The target is a DUF3489 domain-containing protein from Rhodospirillales.

Target sequence: MAPPPEKKDRRPRDSKQAQLIAMLKRPQGASINEIVSSFGWLPRTARGAIAGALKKKLGLNIVSEKIDSRRIYRIKE

Starting antibody Fv, with heavy chain (HC) and light chain (LC) each numbered sequentially: VH: EVQLLESGGGLVQPGGSLRLSCAASGFTLGDDDLMWVRQAPGKGLEWVSGIYVRDDVIVYADSVKGRFTISRDNSKNTLYLQMNSLRAEDTAVYYCAYEKSTYTGYDGISIWGQGTMVTVSS VL: DIQMTQSPSTLSASVGDRVTITCRASQSVSNELAWYQQKPGKAPKLLIYKASSLASGVPSRFSGSGSGTEFTLTISSLQPDDFATYYCQQNLKPPTFGQGTKVEIK

In silico complex, binder last:
């Protein structure tokens, strides 16, 4: 009989923060609209997570650029 | 003096349509956030829809998705709510509301209209 | 959806009383919380944003505190103009409001 799965710990990769980081690490990055759609947030919540939690607190190198009238955010190494 | 003024409310039968207007005066709508919030008689406040111009995003409450359409016309400094397939539970005072768009903060809904009443009844 | 629950639903108080209203969120909203005052037949009026920031023109007897899931609106000395219904509202996700707290004259 297989042991039950361990679900005691929610590590960063299971959090909305970890999901956002993964989304921004994609080659295509993400727009605010994509982030809003994925997390059910308001736009300012998405911007706050990028600027505050990821950029300021975690020190991630996040860049953005306008592509076809959409602002795309990405994590740059 | 800054003001939001709603119009277009009235009595309509179930399945009917209405278009609400909200004219801004004393300020320009610009890139700020605009929304509709409703209040059924004797009940609390329920957010309906928001238009977030800075981010090119429109969001609807699940209860109105597919039936209501929010839009704006900057040349007329006016916000609209097209309401189709109306139901009795849509009966409410509808407020137009404004929130200054900030990059990361929430400054609250600082300007409200006085509301326009929509009654959906047979 | 984030559910907002206020307590009490109704509160009777006298002029001069210290009034406290509590708002609980079903999940953390950080400090993304606002308080509104509404009088019968009138639109809501913003009192507090970001949990504790006083909106322009709001008397200093109003204050807000809390973060995460529990928030408090306090009126330090109730005035006749303060008899109204009060709503909390989260803005982390599409806005939701508490059910309201009616403050009535005792």
């Amino acid at each position: 009989m297989a042991p039950p799965p361990e679900k005691k710990d929610r590590r960063p990769r299971d959090s909305k923060q970890a999901q956002l980081i993964a989304m921004l690490k994609r080659p295509q990055g993400a727009s605010i609209n994509e982030i809003v759609s994925s997390f059910g947030w308001l736009p300012r919540t998405a911007r706050g997570a990028i600027a505050g939690a990821l950029k300021k607190k975690l020190g991630l190198n996040i860049v953005s650029e306008k592509i076809d009238s959409r602002r795309i955010y990405r994590i740059k190494e | 003096e800054v003001q939001l003024l709603e119009s277009g409310g009235g009595l309509v039968q179930p399945g009917g349509s209405l278009r609400l207007s909200c004219a801004a005066s004393g300020f320009t709508l610009g890139d700020d956030d605009l929304m509709w919030v409703r209040q059924a008689p004797g009940k609390g406040l329920e957010w309906v829809s928001g238009i977030y111009v800075r981010d090119d995003v429109i969001v609807y409450a699940d209860s109105v998705k597919g039936r209501f359409t929010i839009s704006r016309d900057n040349s007329k400094n006016t916000l609209y709510l097209q309401m189709n397939s109306l139901r009795a539970e849509d009966t409410a005072v509808y407020y137009c509301a404004y929130e200054k768009s900030t990059y990361t903060g929430y400054d609250g809904i600082s300007i409200w209209g006085q509301g326009t009443m929509v009654t959906v009844s047979s | 959806d984030i559910q907002m629950t206020q307590s009490p639903s109704t509160l009777s108080a006298s002029v001069g009383d210290r009034v406290t209203i509590t708002c609980r969120a079903s999940q953390s909203v950080s400090n993304e919380l606002a308080w509104y005052q509404q009088k019968p037949g009138k639109a809501p009026k913003l009192l507090i944003y970001k949990a504790s920031s006083l909106a322009s023109g709001v008397p200093s007897r109003f204050s807000g505190s809390g973060s995460g899931t529990e928030f408090t609106l306090t009126i330090s000395s109730l005035q006749p103009d303060d008899f109204a219904t009060y709503y909390c509202q989260q803005n982390l996700k599409p806005p939701t409001f508490g059910q309201g707290t009616k403050v009535e004259i005792k």

Every structure and binding outcome described here comes from prediction, and none has been measured.

The first variant changes HC Y to I at position 52 and G to R at position 105. Y52 rests against target L42 and P43, and the G105 backbone hydrogen-bonds to target R44. The variant scores below the parent, here the starting design. It cannot be placed reliably, possibly because it loses a ring and brings positive charge toward R44.

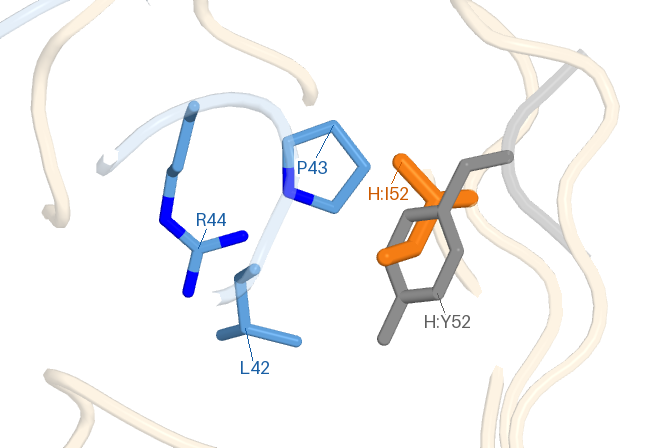
HC Y to I at position 52 beside target L42, P43 and R44, with the old side chain gray, the new one orange and target residues blue. These views use one predicted model apiece and draw its polar contacts as dashes; some don't hold up in repeat predictions, and the text doesn't count them.

HC Y to F at position 103 is paired with LC P to R at position 95. Y103 contacts target R47 and forms a backbone hydrogen bond with it, while P95 touches target L42. The pair is predicted to be deleterious. The binding geometry is uncertain, though arginine seems a poor partner for a nonpolar leucine.

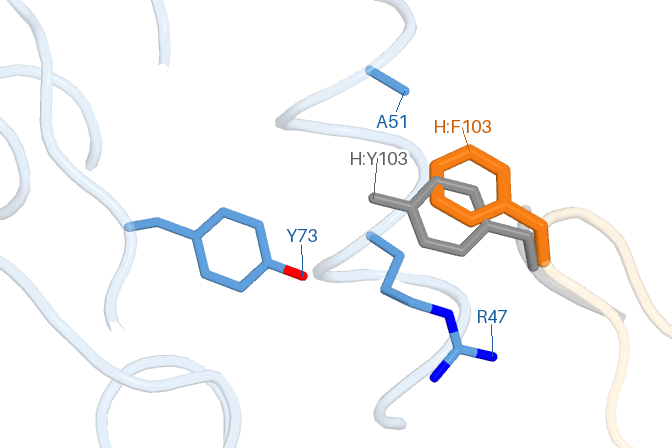
HC Y to F at position 103, with target R47, A51 and Y73.

Two HC substitutions follow, D to W at position 55 and T to Q at position 104. D55 touches target I32 and P43 and forms a salt bridge with R47; T104 touches target R47 and G48. This variant is inferior by the score and has no dependable pose. Tryptophan cannot keep the salt bridge and may crowd the site.

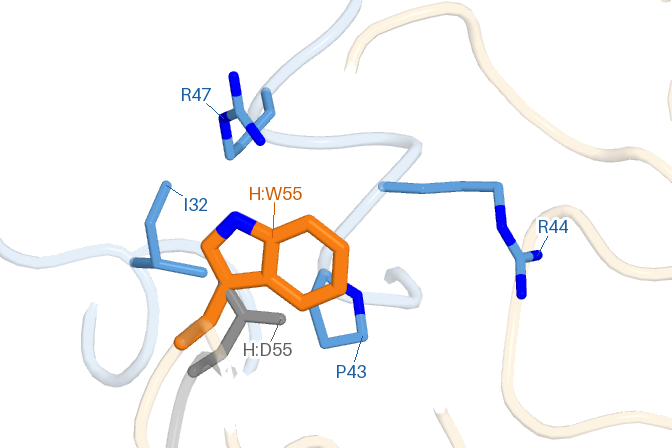
HC D to W at position 55, with target I32, P43, R44 and R47.

The next variant changes HC E to Q at position 99, G to D at 105 and Y to P at 106. These residues meet target R44 through a salt bridge, a backbone hydrogen bond and side-chain contact, respectively. The combination is predicted to be neutral and is not kept. Q99 has no consistent contact, D105 grazes R44, and P106 lies against it. The added acid may offset the one removed.

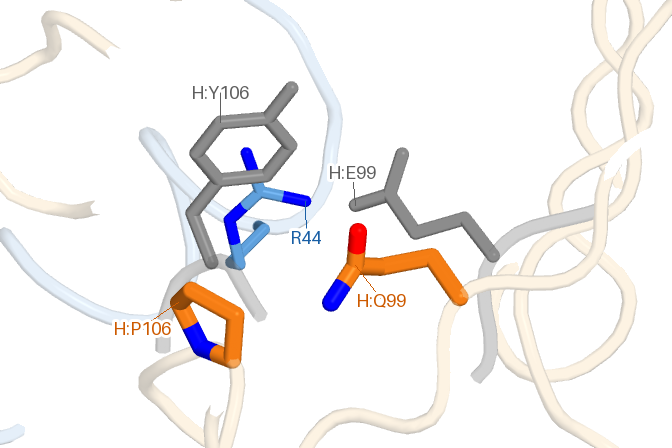
HC Y to P at position 106 and E to Q at position 99, with target R44.

HC Y to P at position 106 is now combined with D to N at 55 and V to I at 57. In the parent, Y106 meets target R44, D55 meets I32, P43 and R47, and V57 meets N33 and P43. The variant scores above the parent and replaces it. N55 keeps the I32 and P43 contacts, hydrogen-bonds to R47 and gains a backbone hydrogen bond with N33. I57 additionally reaches target V36, plausibly covering more nonpolar surface. P106 makes no lasting contact, but its loop interacts differently: HC S101 takes over backbone hydrogen bonding to R47, and HC D107 pairs with R44. The individual contributions cannot be separated.

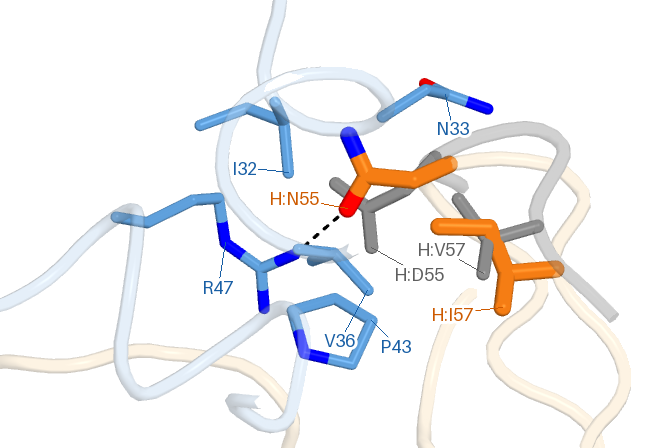
HC D to N at position 55 and V to I at position 57, with target I32, N33, V36, P43 and R47.

HC S to D at position 101 accompanies LC N to E at position 91. S101 has its backbone hydrogen bond with target R47, and N91 only brushes target L42, R44 and T45. By the score, the result is inferior. Acids would seem to suit these arginines, and without a reliable pose the decline is unexplained.

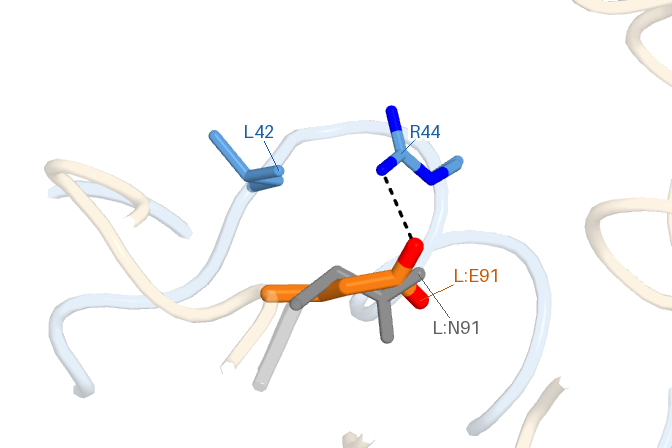
LC N to E at position 91, with target L42 and R44.

HC S to D at position 101, again replacing the serine at target R47, is tested with LC L to F at position 92. L92 lies against target W41 and T45 and forms backbone hydrogen bonds with L42 and T45. This pair is predicted to be beneficial and becomes the parent. D101 forms a salt bridge with R47, while F92 retains all the leucine's contacts. LC E32 and N91 settle against R44, though a few HC contacts lapse. Charge pairing and a broader ring beside W41 may both help.

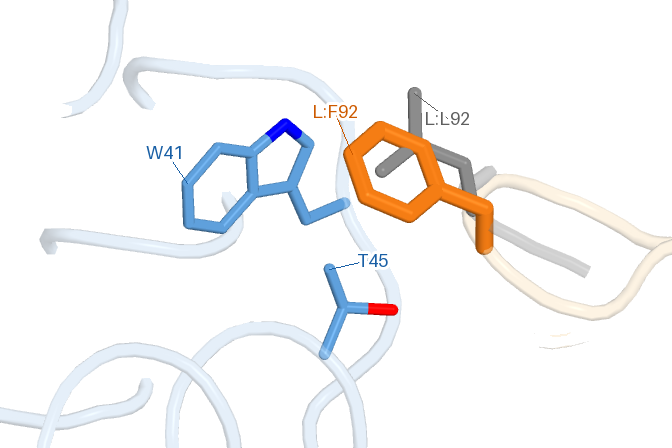
LC L to F at position 92, with target W41 and T45.

Another variant carries HC Y to H at position 52 and LC F to S at position 92. Y52 covers target L42 and P43, and F92 covers W41 and T45. It scores far below the parent. No clear pose emerges; both replacements are smaller and more polar, which probably weakens the nonpolar contact.

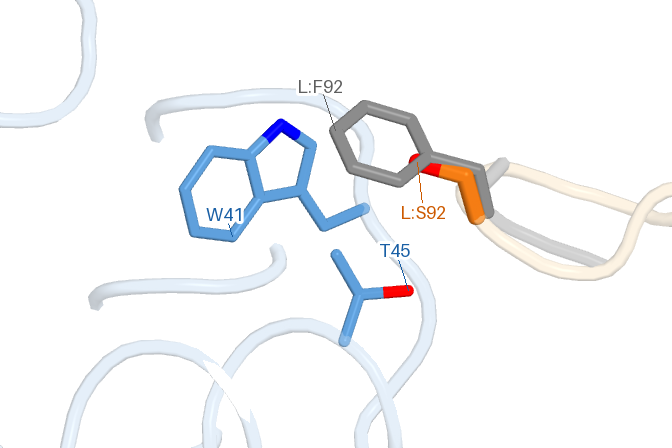
LC F to S at position 92, overlaid on the parent's pose, with target W41 and T45.

In the LC, E to Y at position 32 joins N to E at position 91. Both original residues lie against target R44. The variant is superior by the score and is carried forward. Y32 contacts target T45, and E91 forms a salt bridge with R44. E91 appeared earlier in a lower-scoring variant that still had E32, so moving the acid may suit this site better than adding a second, although position 92 also differs between them.

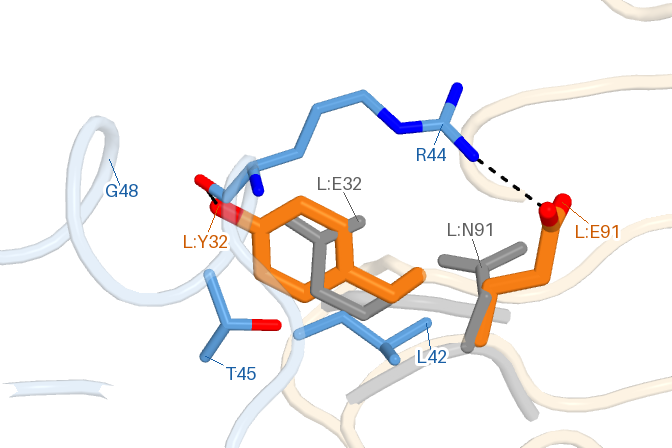
LC N to E at position 91 and E to Y at position 32, with target L42, R44, T45 and G48.

HC D to S at position 101 is combined with LC Y to K at position 32. D101 pairs with target R47, and Y32 touches target T45. The predicted effect is strongly deleterious. The pose is unresolved, but removing an acid while adding a base plausibly works against an arginine-rich surface.

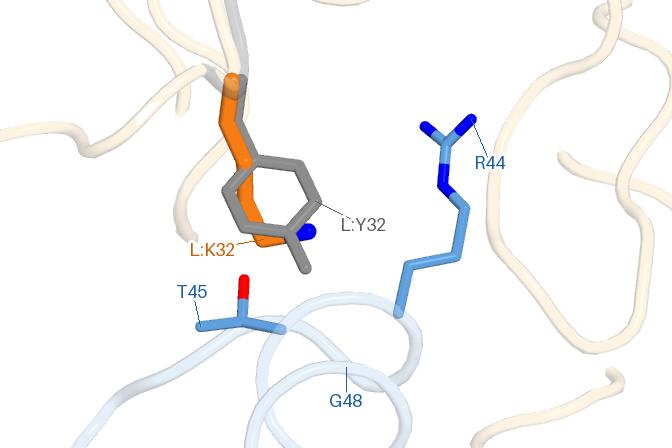
LC Y to K at position 32, overlaid on the parent's pose, with target R44, T45 and G48.

Three substitutions come together: HC Y to S at position 52, and LC E to D at 91 and P to S at 95. Y52 and P95 both touch target L42, Y52 also touches P43, and E91 pairs with R44. The score falls far below the parent's, with no trustworthy placement. The serines offer L42 little nonpolar surface, and aspartate may be too short for the salt bridge.

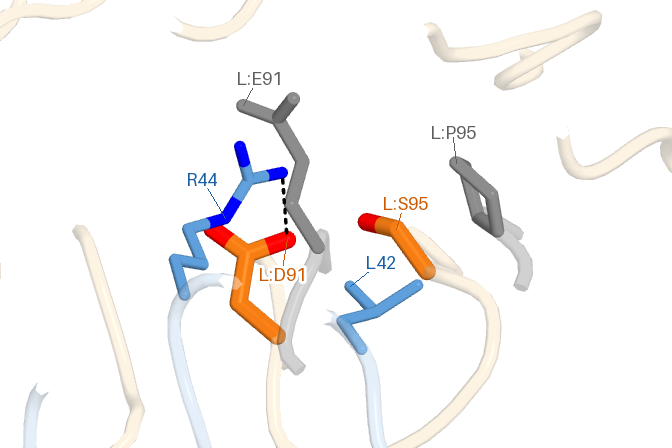
LC E to D at position 91 and P to S at position 95, with target L42 and R44.

HC T to D at position 102 and Y to D at position 103 alter adjacent loop residues. T102 has no persistent target contact, whereas Y103 leans on target R47. The variant scores above the parent and succeeds it. D102 only skims R44 and D103 only skims R47, while HC R54 regains contact with R47. These contacts explain little; longer-range attraction to the arginines is a possible cause.

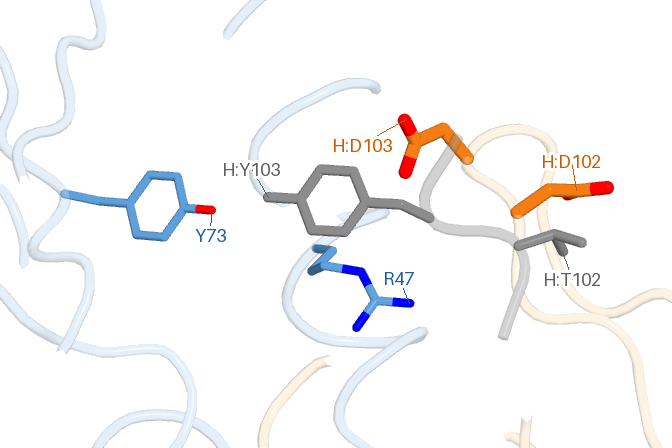
HC Y to D at position 103 and T to D at position 102, with target R47 and Y73.

Two aromatic exchanges follow, HC Y to F at position 52 and LC Y to W at position 32. Y52 contacts target L42 and P43, and Y32 contacts T45. The variant is markedly inferior by the score. Yet F52 keeps both contacts, and W32 touches R44 as well as T45. The contacts do not account for the drop, though the lost hydroxyls or the larger ring could matter.

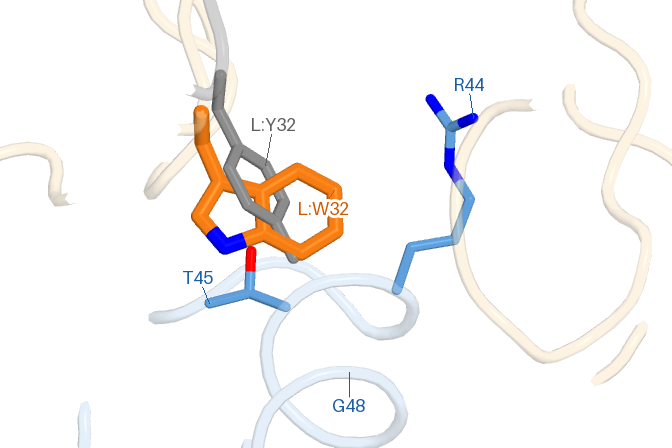
LC Y to W at position 32, with target R44, T45 and G48.

The next pair is HC N to Q at position 55 and I to T at position 57. N55 touches target I32 and P43 and hydrogen-bonds to R47; I57 spans target N33, V36 and P43. Together the substitutions are predicted to be highly deleterious, and the pose is uncertain. The longer amide may misplace the hydrogen bond, and threonine provides less nonpolar surface.

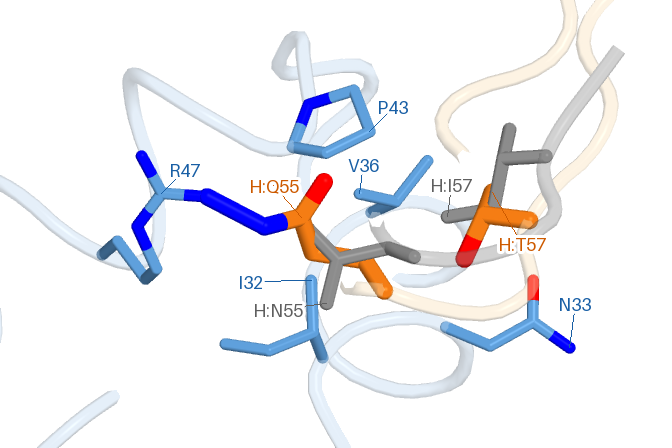
HC N to Q at position 55 and I to T at position 57, with target I32, N33, V36, P43 and R47.

HC R to Y at position 54 is tested with LC P to L at position 95. R54 lies against target R47 despite their like charges, and P95 touches target L42. This variant scores far below the parent and cannot be positioned with confidence. Any relief of repulsion is evidently insufficient, perhaps because proline holds the LC loop in shape.

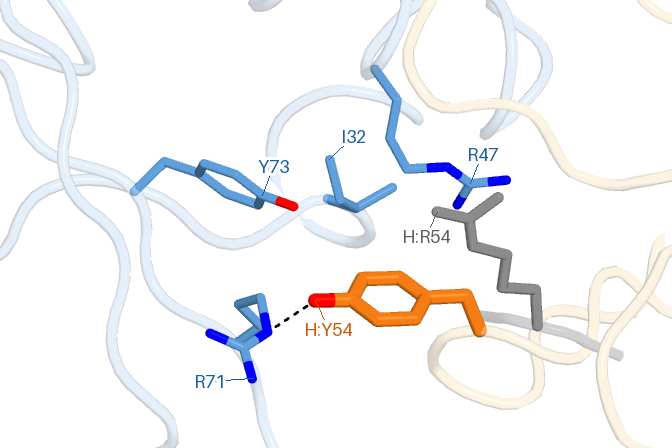
HC R to Y at position 54, with target I32, R47, R71 and Y73.

LC Y to R at position 32 comes with F to H at position 92. Y32 touches target T45, and F92 touches W41 and T45 while making backbone hydrogen bonds with L42 and T45. The score is essentially unchanged, and the parent stays. H92 preserves those interactions and adds a hydrogen bond to W41. R32 lies against the like-charged target R44, and LC P94 loses contact with L42, so gains and costs may cancel.

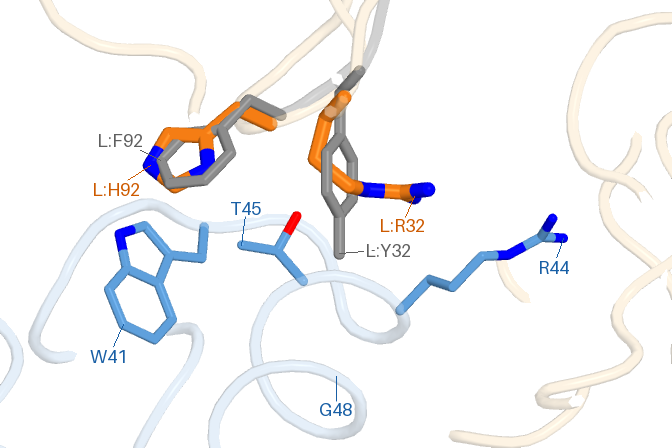
LC F to H at position 92 and Y to R at position 32, with target W41, R44, T45 and G48.

A further variant changes HC D to E at position 103, and LC Y to H at 32 and F to L at 92. D103 is marginally in contact with target R47, Y32 touches T45, and F92 engages W41, L42 and T45. By the score it is much inferior. E103 gains a salt bridge with R47, H32 keeps T45, and LC K93 gains contacts. However, L92 only grazes the target and lacks the backbone hydrogen bonds, HC D101 loses a salt bridge it makes with R44 in the parent, and LC P94 leaves L42. These losses probably outweigh the gains.

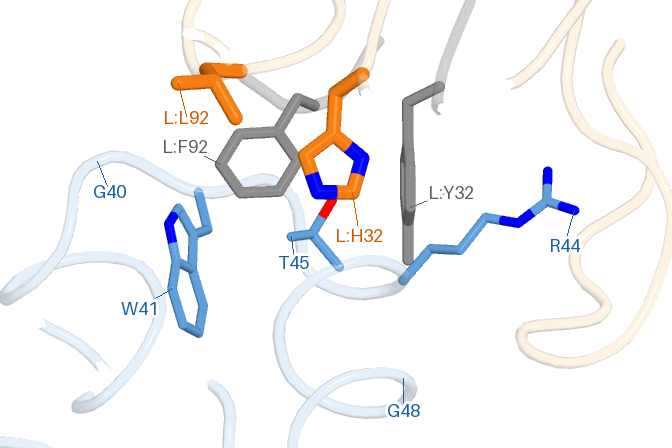
LC F to L at position 92 and Y to H at position 32, with target G40, W41, R44, T45 and G48.

LC Y to A at position 32 is paired with K to M at position 93. Y32 rests on target T45, and K93 lies along target G40 and W41. The pair is predicted to be strongly deleterious and yields no reliable pose. Alanine likely leaves T45 uncovered, while the effect of methionine is unclear.

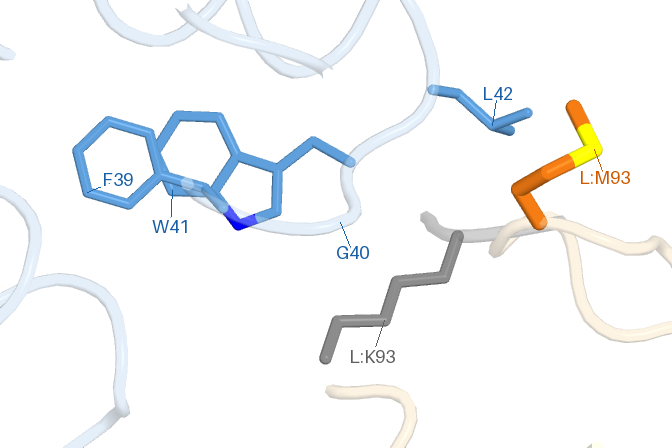
LC K to M at position 93, with target F39, G40, W41 and L42.

The best design is therefore the parent that introduced HC D102 and D103. It also carries HC N55, I57, D101 and P106 and LC Y32, E91 and F92. It scores far above the starting design, and its interface is predicted with confidence.

Final sequence: VH: EVQLLESGGGLVQPGGSLRLSCAASGFTLGDDDLMWVRQAPGKGLEWVSGIYVRNDIIVYADSVKGRFTISRDNSKNTLYLQMNSLRAEDTAVYYCAYEKDDDTGPDGISIWGQGTMVTVSS VL: DIQMTQSPSTLSASVGDRVTITCRASQSVSNYLAWYQQKPGKAPKLLIYKASSLASGVPSRFSGSGSGTEFTLTISSLQPDDFATYYCQQEFKPPTFGQGTKVEIK

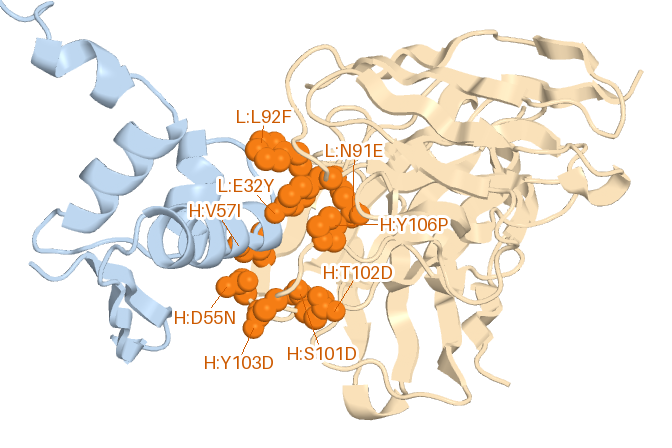
The final complex, with the target pale blue, the binder pale orange and side chains that differ from the start as orange spheres.

The predictions favor a binder that meets target R44 and R47 with well-placed acids. HC D33, E99 and D101 and LC E91 form salt bridges with R44. D101 also pairs with R47, which hydrogen-bonds to the short amide of HC N55, and HC D102 and D103 add negative charge nearby. Placement seems to matter, since not every added acid accompanies a higher score.

The neighboring target surface favors rings and nonpolar side chains: HC Y52 at L42 and P43, HC I57 at N33, V36 and P43, LC P94 and P95 at L42, and LC Y32 at T45. LC position 92 appears best served by an aromatic ring against W41, with its backbone hydrogen bonds to L42 and T45 intact.

The predictions argue against replacing HC Y52 or LC P95, as every variant that does so scores lower. They also disfavor small side chains at LC 32 and 92, longer or bulkier ones at HC 55, and trading acids for bases near the arginines. Because every variant combines substitutions, these preferences are inferred from patterns and are not isolated effects.